The target was a DNA-binding HxlR family transcriptional regulator from Nonomuraea.

Target sequence: MLVELGNGPRRFTQLERAIAGISRRMLTVSLRDLERNGLITRTVYPDSPPRVEYATTPLIEDIREPLEALTEWARLAAPAITAARRAYDGSADSHP

Starting minibinder: SRKRRLEAMMALLKMEMMEIEVEMKKAKKDGDDERAENLETELDILSRVLEAIEAALEEIEANQ

Co-folded model of the target and the binder:
């Protein structure tokens, strides 16, 4: 979602197509939460029918880098953590 | 403000976790159990971070 919005304003259907497998409800909830926190703006253009677009705000730049570092670390570490958990759980009879 | 930045970070983290959930469901549906398990671990790591942010917000509110 952030990559897609980073390329400029997007309509709901463009975001839905960019995120394979997302439901309309999940996307609606996420967009509402982001708008409520000032991370995106929602603009209604008086077209026929009305056109709605979503765009990022400057506030995203304050937190993008630390968030990307955290999520990247979690993604890279997940296989090692999975393996460690399997090893621990495989010896569960020896742990209280 | 620090409160506003934490709230914004929490909103973005929730969005990232939602996208990972979608990927995990697809991996399970495709029978890719190894990828699904790694994505589940990733979600668990991020959920613990989300809980820490929530706790930090509660502490800030209690001290204001």
């Amino acid at each position: 979602m952030l990559v897609e919005l980073g390329n400029g304003p997007r309509r709901f259907t463009q975001l839905e197509r960019a995120i394979a497998g997302i439901s309309r409800r999940m996307l609606t909830v996420s967009l509402r939460d982001l708008e409520r926190n000032g991370l995106i703006t929602r603009t209604v253009y008086p077209d026929s029918p009305p056109r709605v677009e979503y765009a990022t705000t400057p506030l995203i730049e304050d937190i993008r880098e630390p968030l990307e570092a955290l999520t990247e670390w979690a993604r890279l570490a997940a296989p090692a953590i999975t393996a460690a958990r399997r090893a621990y759980d495989g010896s569960a009879d020896s742990h209280p | 403000s620090r409160k506003r930045r934490l709230e914004a970070m929490m909103a973005l983290l929730k969005m990232e976790m939602m996208e990972i959930e979608v990927e995990m469901k697809k991996a399970k549906k495709d029978g890719d159990d190894e990828r699904a398990e790694n994505l589940e671990t990733e979600l668990d790591i991020l959920s613990r971070v989300l809980e820490a942010i929530e706790a930090a917000l509660e502490e800030i509110e209690a001290n204001q």

All structures and binding effects here were model predictions, and experiments might show something different.

We began with E7K and E51R, and the binder was predicted to bind the target more readily. Binder position 7, on the first helix, only grazed the target's N37 before and after, while position 51, on the second helix, had no lasting contact. The swaps made the binder more positive, but the contacts did not explain the gain. This design became the parent, the best so far and the base for further mutations.

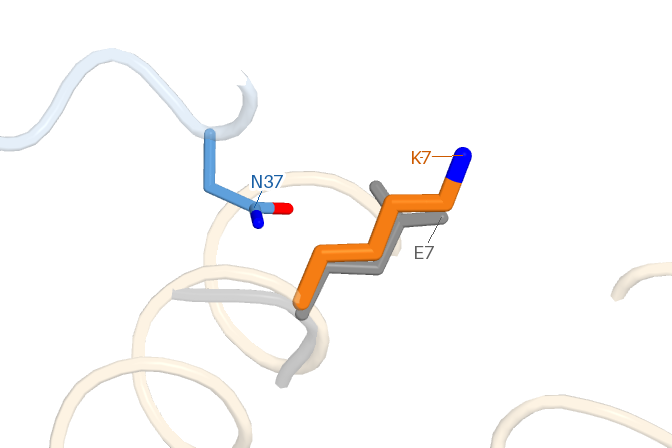
E7K beside target N37, with the old side chain in gray, the new one in orange and the target in blue. Here and below, any dashes link polar atoms that lie close in one sampled model; a bond that most other predictions lack is treated as absent in the text.

In the next step, A11H and E42I weakened predicted binding. The binder's small A11 had rested against target N37, and histidine added hydrogen bonds to D33 and N37. On the second helix, I42 kept the glutamate's packing on target A74 and R75 and reached A78, but the binder's L46 lost target T71 and A74. Removing an acid beside an arginine may have cost more than the new bonds returned. The parent stayed.

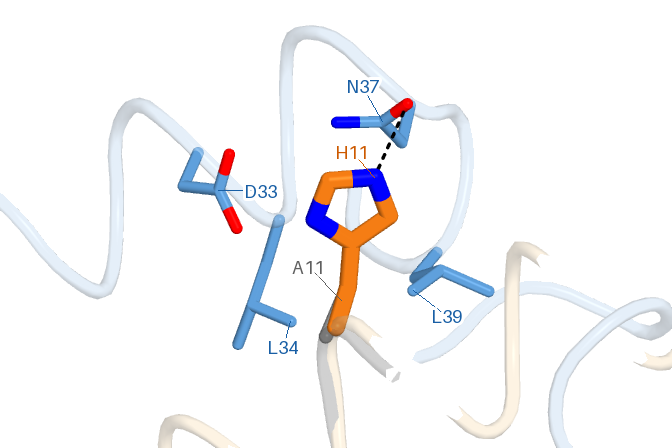
A11H among target D33, L34, N37 and L39.

For L13W, E19F, V22N and E42T, the call was that modelled binding went sharply down. In the parent, L13 had packed on target L67, E19 had hydrogen-bonded to the backbone of target M1, V22 had lain against target G21, I22 and M26, and E42 against target A74 and R75. The variant could not be placed reliably on the target, so no single mutation could be blamed, and all were dropped.

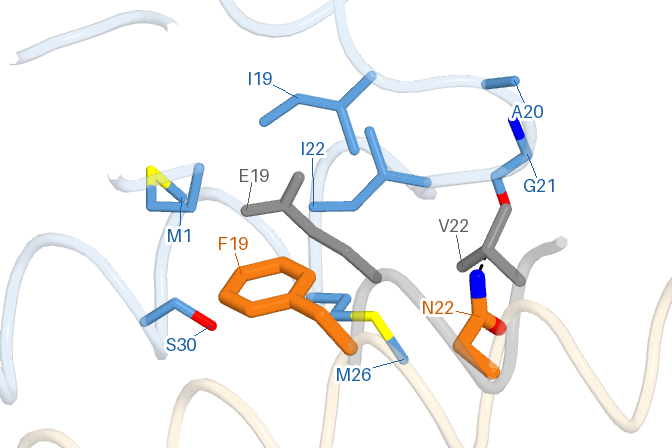
E19F and V22N with target M1, I19, A20, G21, I22, M26 and S30.

With K26R and L46Y, the binder was expected to bind more readily. R26 just reached A20 in a target loop, where the lysine had made no steady contact. Y46 kept the leucine's packing on target T71 and A74 but let go of L70, and the binder's M9 replaced L13 against target L67. A broad ring with a polar tip may suit a patch of threonine and alanine, though its share of the gain was not isolated. Both mutations entered the parent.

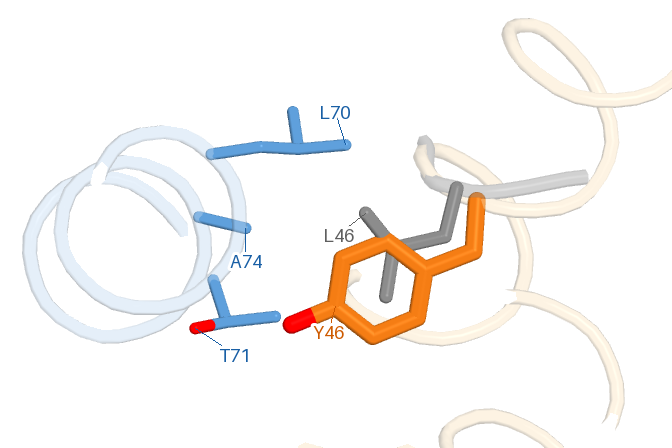
L46Y against target L70, T71 and A74.

Together, R4K, L12G, V22N and the reversal Y46L weakened computed binding. K4 loosened the arginine's contact with target L59. The binder's L12 had packed among target L39, I60, I63 and L67, a hydrophobic patch that glycine hardly touched. N22 traded valine's packing on target G21 and M26 for hydrogen bonds to the backbone of A20 and G21, and L46 shifted back from target T71 to L70. Lost packing and a flexible glycine within a helix were plausible costs. Nothing was kept.

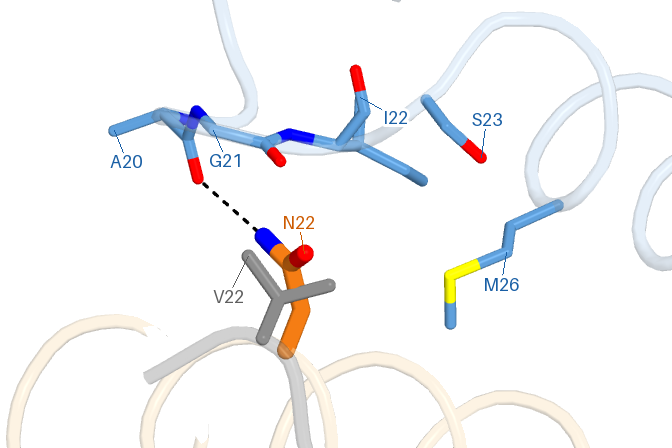
V22N near target A20, G21, I22, S23 and M26.

On R4V with A11S, the prediction was that binding fell. V4 still packed on target L59, though without the arginine's charge. S11 replaced alanine's packing on target N37 with hydrogen bonds to D33 and N37. Such bonds need not pay, because polar groups give up bonds to water to form them, and serine also favors a helix less than alanine does. The parent was unchanged.

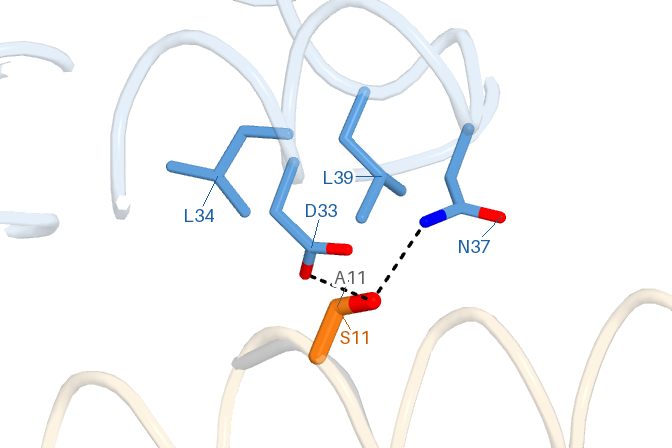
A11S with target D33, L34, N37 and L39.

Paired instead with M10I, A11S gave a binder predicted to bind less readily than the parent. Binder position 10 made no steady contact as either residue, and S11 again bonded to target D33 and N37. This added to the suspicion against serine, although the branched isoleucine could have strained the helix too. Neither mutation was carried forward.

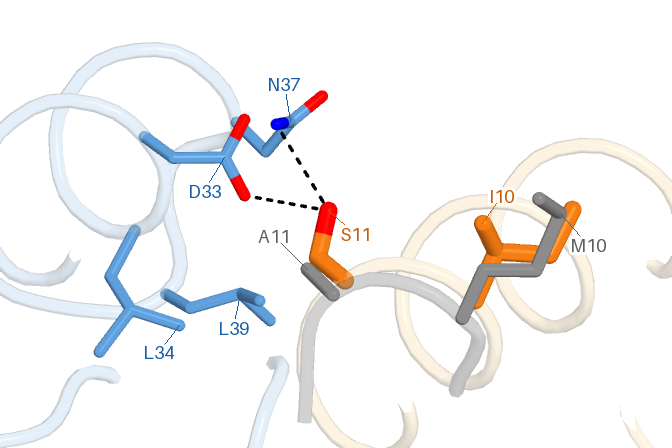
A11S and M10I, shown with target D33, L34, N37 and L39.

E19V with T41D greatly weakened predicted binding. Valine could not make the hydrogen bond from the binder's E19 side chain to the backbone of target M1. The binder's T41 had packed on target A78 and I81 and bonded to T82, so aspartate put a charge into a largely nonpolar spot. Either could have mattered, but the variant had no trustworthy pose to inspect, and it was set aside.

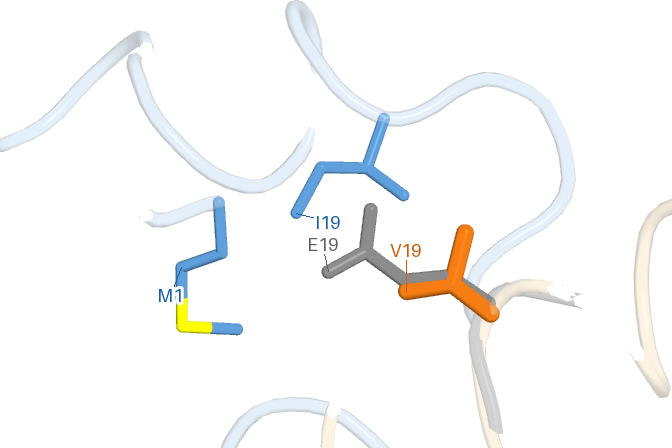
E19V near target M1 and I19, with the variant laid onto the parent's pose.

The call for M15F, E19K, N38D and Y46H was that computed binding stayed about flat. The binder's M15 had packed on target M1 and L2, whereas F15 spread across L2, I19, S30 and L34. K19 exchanged the bond to target M1 for a salt bridge with target E4. D38 preserved the asparagine's contacts with target P79 and T82, and H46 swapped packing on target T71 and A74 for a hydrogen bond to T71. Gains and losses may have cancelled, and the parent stood.

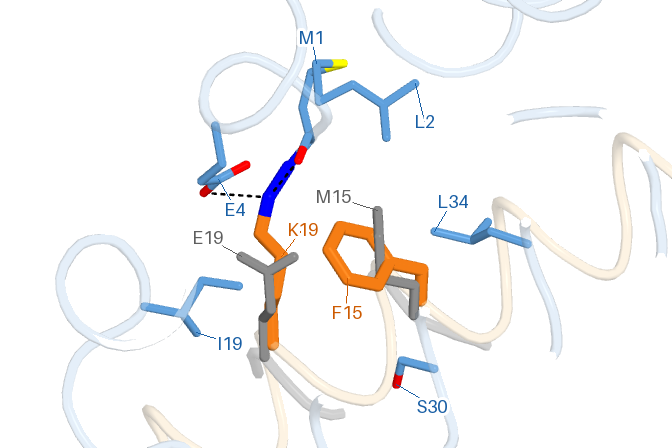
M15F and E19K with target M1, L2, E4, I19, S30 and L34.

Given N38S and Y46Q, the binder was modelled as binding far less readily. Its N38 had packed on target P79 and hydrogen-bonded to T82, and the shorter serine only brushed them. Q46 held on to target T71 but lost A74, as did the binder's neighboring I45. The second helix thus seemed to lose its grip in separate places at once, and both mutations were discarded.

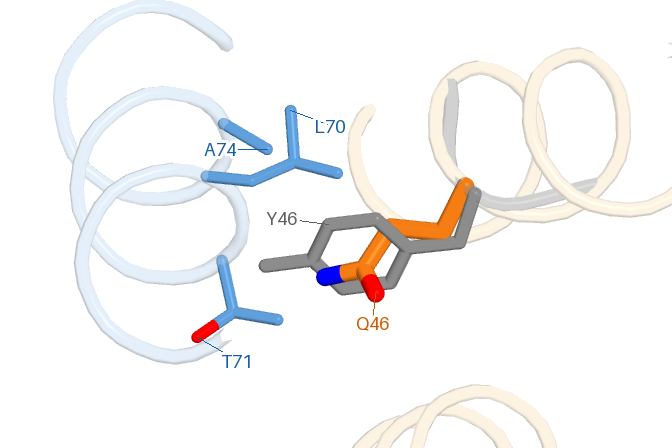
Y46Q beside target L70, T71 and A74.

The step combining K7R, L12A, E37D and V49A strengthened predicted binding. R7 still only grazed target N37. A12 retained just L67 from the leucine's patch on the target, D37 kept the salt bridge to target R86 while leaving T82, and A49 drew back from target L70. Meanwhile the binder's A8 gained target I63 and its L13 gained target L70. Smaller side chains may have let their neighbors settle closer. All four mutations went into the parent.

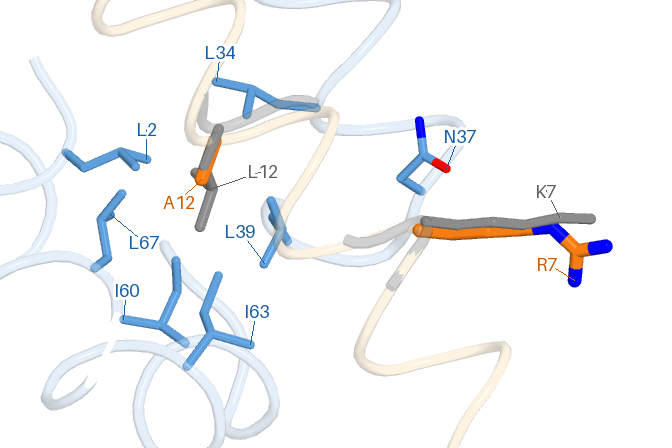
L12A and K7R with target L2, L34, N37, L39, I60, I63 and L67.

For R7K, A12G, E19K and E42Q, predicted binding was steeply down. K7 and Q42 touched the target much as their predecessors had, though Q42 offered no negative charge to target R75. G12 gave up alanine's packing on target L67. K19 lost the glutamate's hold on target M1 and I19, and this time found no salt bridge in exchange, which may be partly why this variant fared worse than the earlier one with lysine. The parent remained.

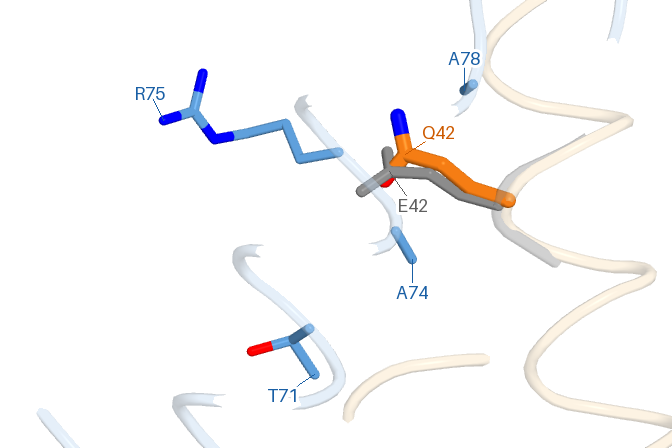
E42Q near target T71, A74, R75 and A78.

With A11S and T41V, the binder was expected to bind about as before. S11 bonded to target D33 and this time preserved the packing on N37. V41, similar in shape to threonine, lost the hydrogen bond to target T82 but packed on A78, I81, T82 and R85. That bond therefore looked replaceable by packing, at least in this pairing. Neither mutation was adopted.

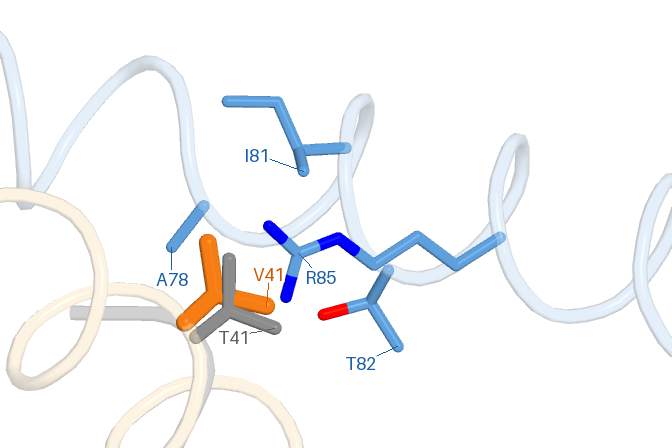
T41V among target A78, I81, T82 and R85.

R4E and the reversal D37E weakened modelled binding. The binder's E4 packed on target L59 as the arginine had, and E37 regained target T82 while keeping the salt bridge to R86. These contacts did not account for the loss, though the charge reversal at position 4 was a possible cause. We stayed with the parent.

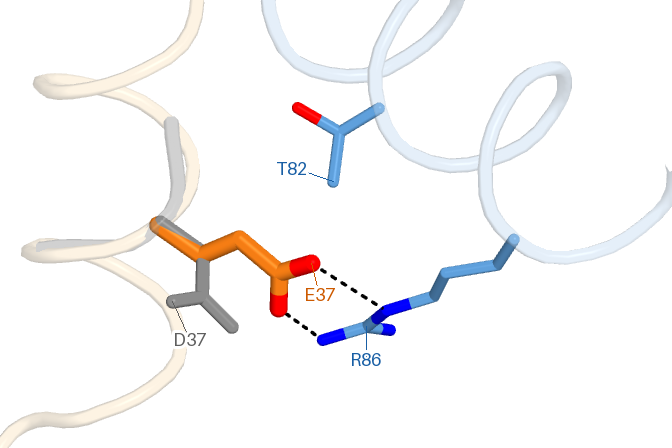
D37E beside target T82 and R86.

The call on E42F with R48E was a large drop in predicted binding. The binder's R48 had sat near the like charge of target R85, but glutamate formed no salt bridge in its place. F42 still packed on target A74 and R75. Farther off, the binder's Y46 gained a hydrogen bond to target T71, while its M9, A12 and L13 lost their packing around target L67 and L70. The bulky ring may have shifted how the binder sat. Both mutations were dropped.

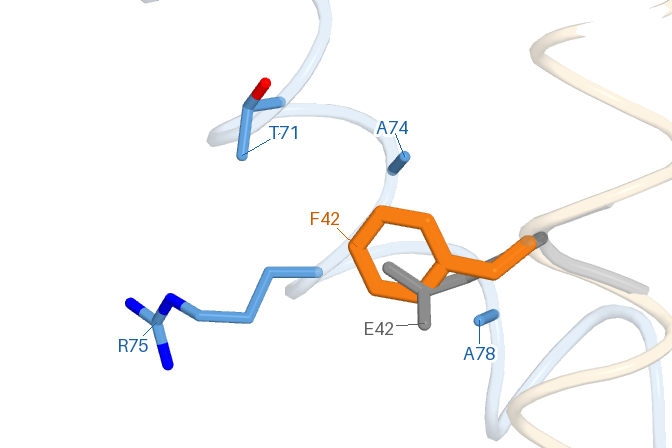
E42F with target T71, A74, R75 and A78.

Carrying M9I and E16S, the binder was computed to bind less readily. Its position 9 moved from target L67 to I63, and S16 scarcely reached target T71, on which the glutamate had packed. The binder's Y46 also lost target L70, a contact present in this parent. Thinner packing along that target helix was a likely cost, and the parent was retained.

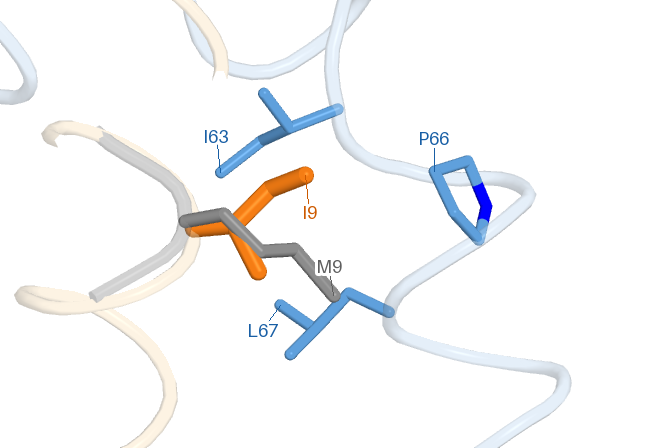
M9I near target I63, P66 and L67.

E16R, R26I, D44A and I45K together weakened predicted binding by a wide margin. R16 exchanged packing on target T71 for a place near the positive R75, and A44 gave up the salt bridge to target R85. K45 brought a charge onto target W73 and A74, where isoleucine had packed, and reached A77. I26 sat more firmly on target A20 than arginine had, but the charge changes probably outweighed that. None was kept.

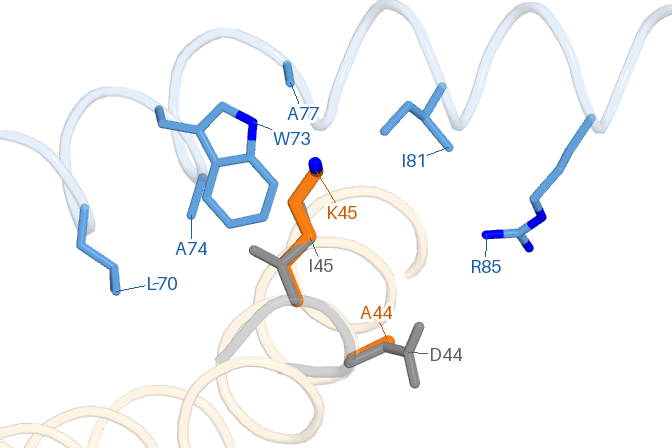
I45K and D44A with target L70, W73, A74, A77, I81 and R85.

For M15F, E16L, M17I and K28Q, the call was that modelled binding went up. F15 kept the methionine's contacts with target M1, S30 and L34 and added L2 and I19. L16 packed on target T71 without the glutamate's charge, while binder positions 17 and 28 stayed out of contact. The binder's A12, L13 and E19 each lost some packing, so a fuller hydrophobic fit at 15 and 16 was a plausible, though unproven, source of the gain. All four mutations joined the parent.

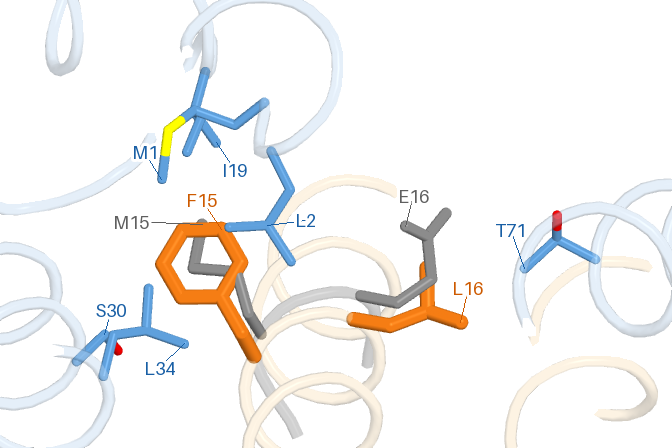
M15F and E16L with target M1, L2, I19, S30, L34 and T71.

With M9F, K14R, Y46H and S47G, the binder was predicted to bind much as before. F9 added target P66 to the methionine's I63 and L67, and R14 turned a glancing contact with target D33 into a salt bridge. H46 kept target L70 but lost T71 and A74, and the binder's A8 lost target I63. Binder position 47 made no steady contact either way, though glycine may have loosened the helix. The effects appeared to balance, and the parent stayed.

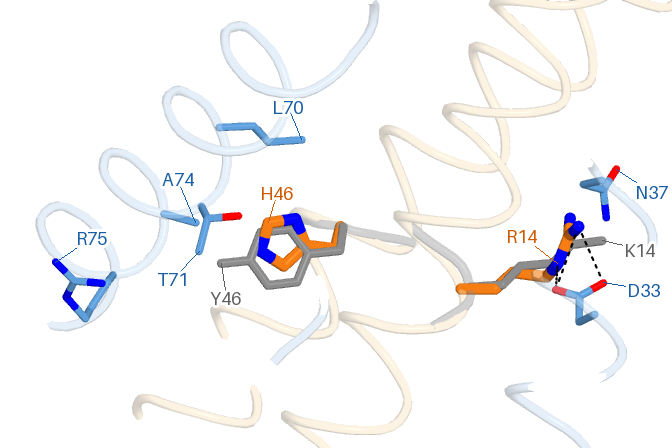
Y46H and K14R with target D33, N37, L70, T71, A74 and R75.

The best design was therefore the one made by M15F, E16L, M17I and K28Q, which also carried E7R, L12A, K26R, E37D, L46Y, V49A and E51R relative to the start. It was predicted to bind far better than the starting minibinder, with a confidently modelled interface.

Final sequence: SRKRRLRAMMAALKFLIMEIEVEMKRAQKDGDDERADNLETELDIYSRALRAIEAALEEIEANQ

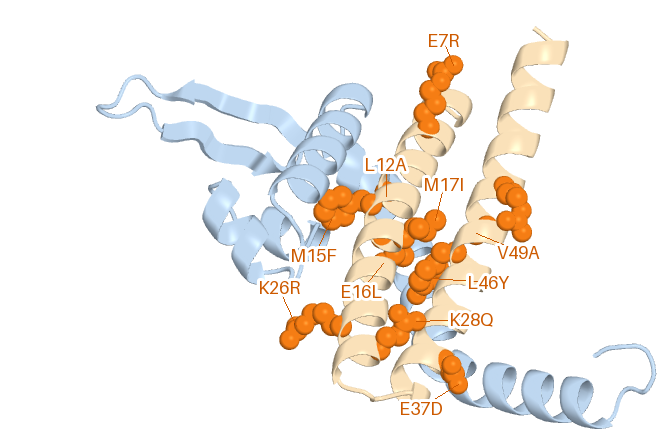
The whole final complex, with the target in pale blue, the binder in pale orange and side chains that differ from the start as orange spheres.

Because mutations always came in groups, the lessons for single positions were inferences. On the binder's first helix, the predictions favored hydrophobic side chains of well-matched size: A8 and M9 around target I63, alanine at 11 and 12, phenylalanine at 15 among target L2, I19 and L34, leucine at 16 on target T71, and M18 and V22 against target I22 and M26. They also favored keeping the binder's R4 on target L59 and its E19 bonded to the backbone of target M1.

On the second helix, they favored acids at 37, 42 and 44, facing target R86, R75 and R85 respectively. Position 38 suited an asparagine or aspartate able to bond to target T82, and position 41 a compact threonine or valine. Isoleucine at 45 and tyrosine at 46 covered the target surface from L70 to A74, with histidine at 46 tolerated alongside other changes.

The predictions went against designs with glycine at binder position 12, asparagine at 22, a positive charge at 16 or 45, or any of the replacements tried for E42. New hydrogen bonds from positions 11 and 22 never came with a predicted gain, so the favored binder kept those sites nonpolar and left its acids beside the target's arginines.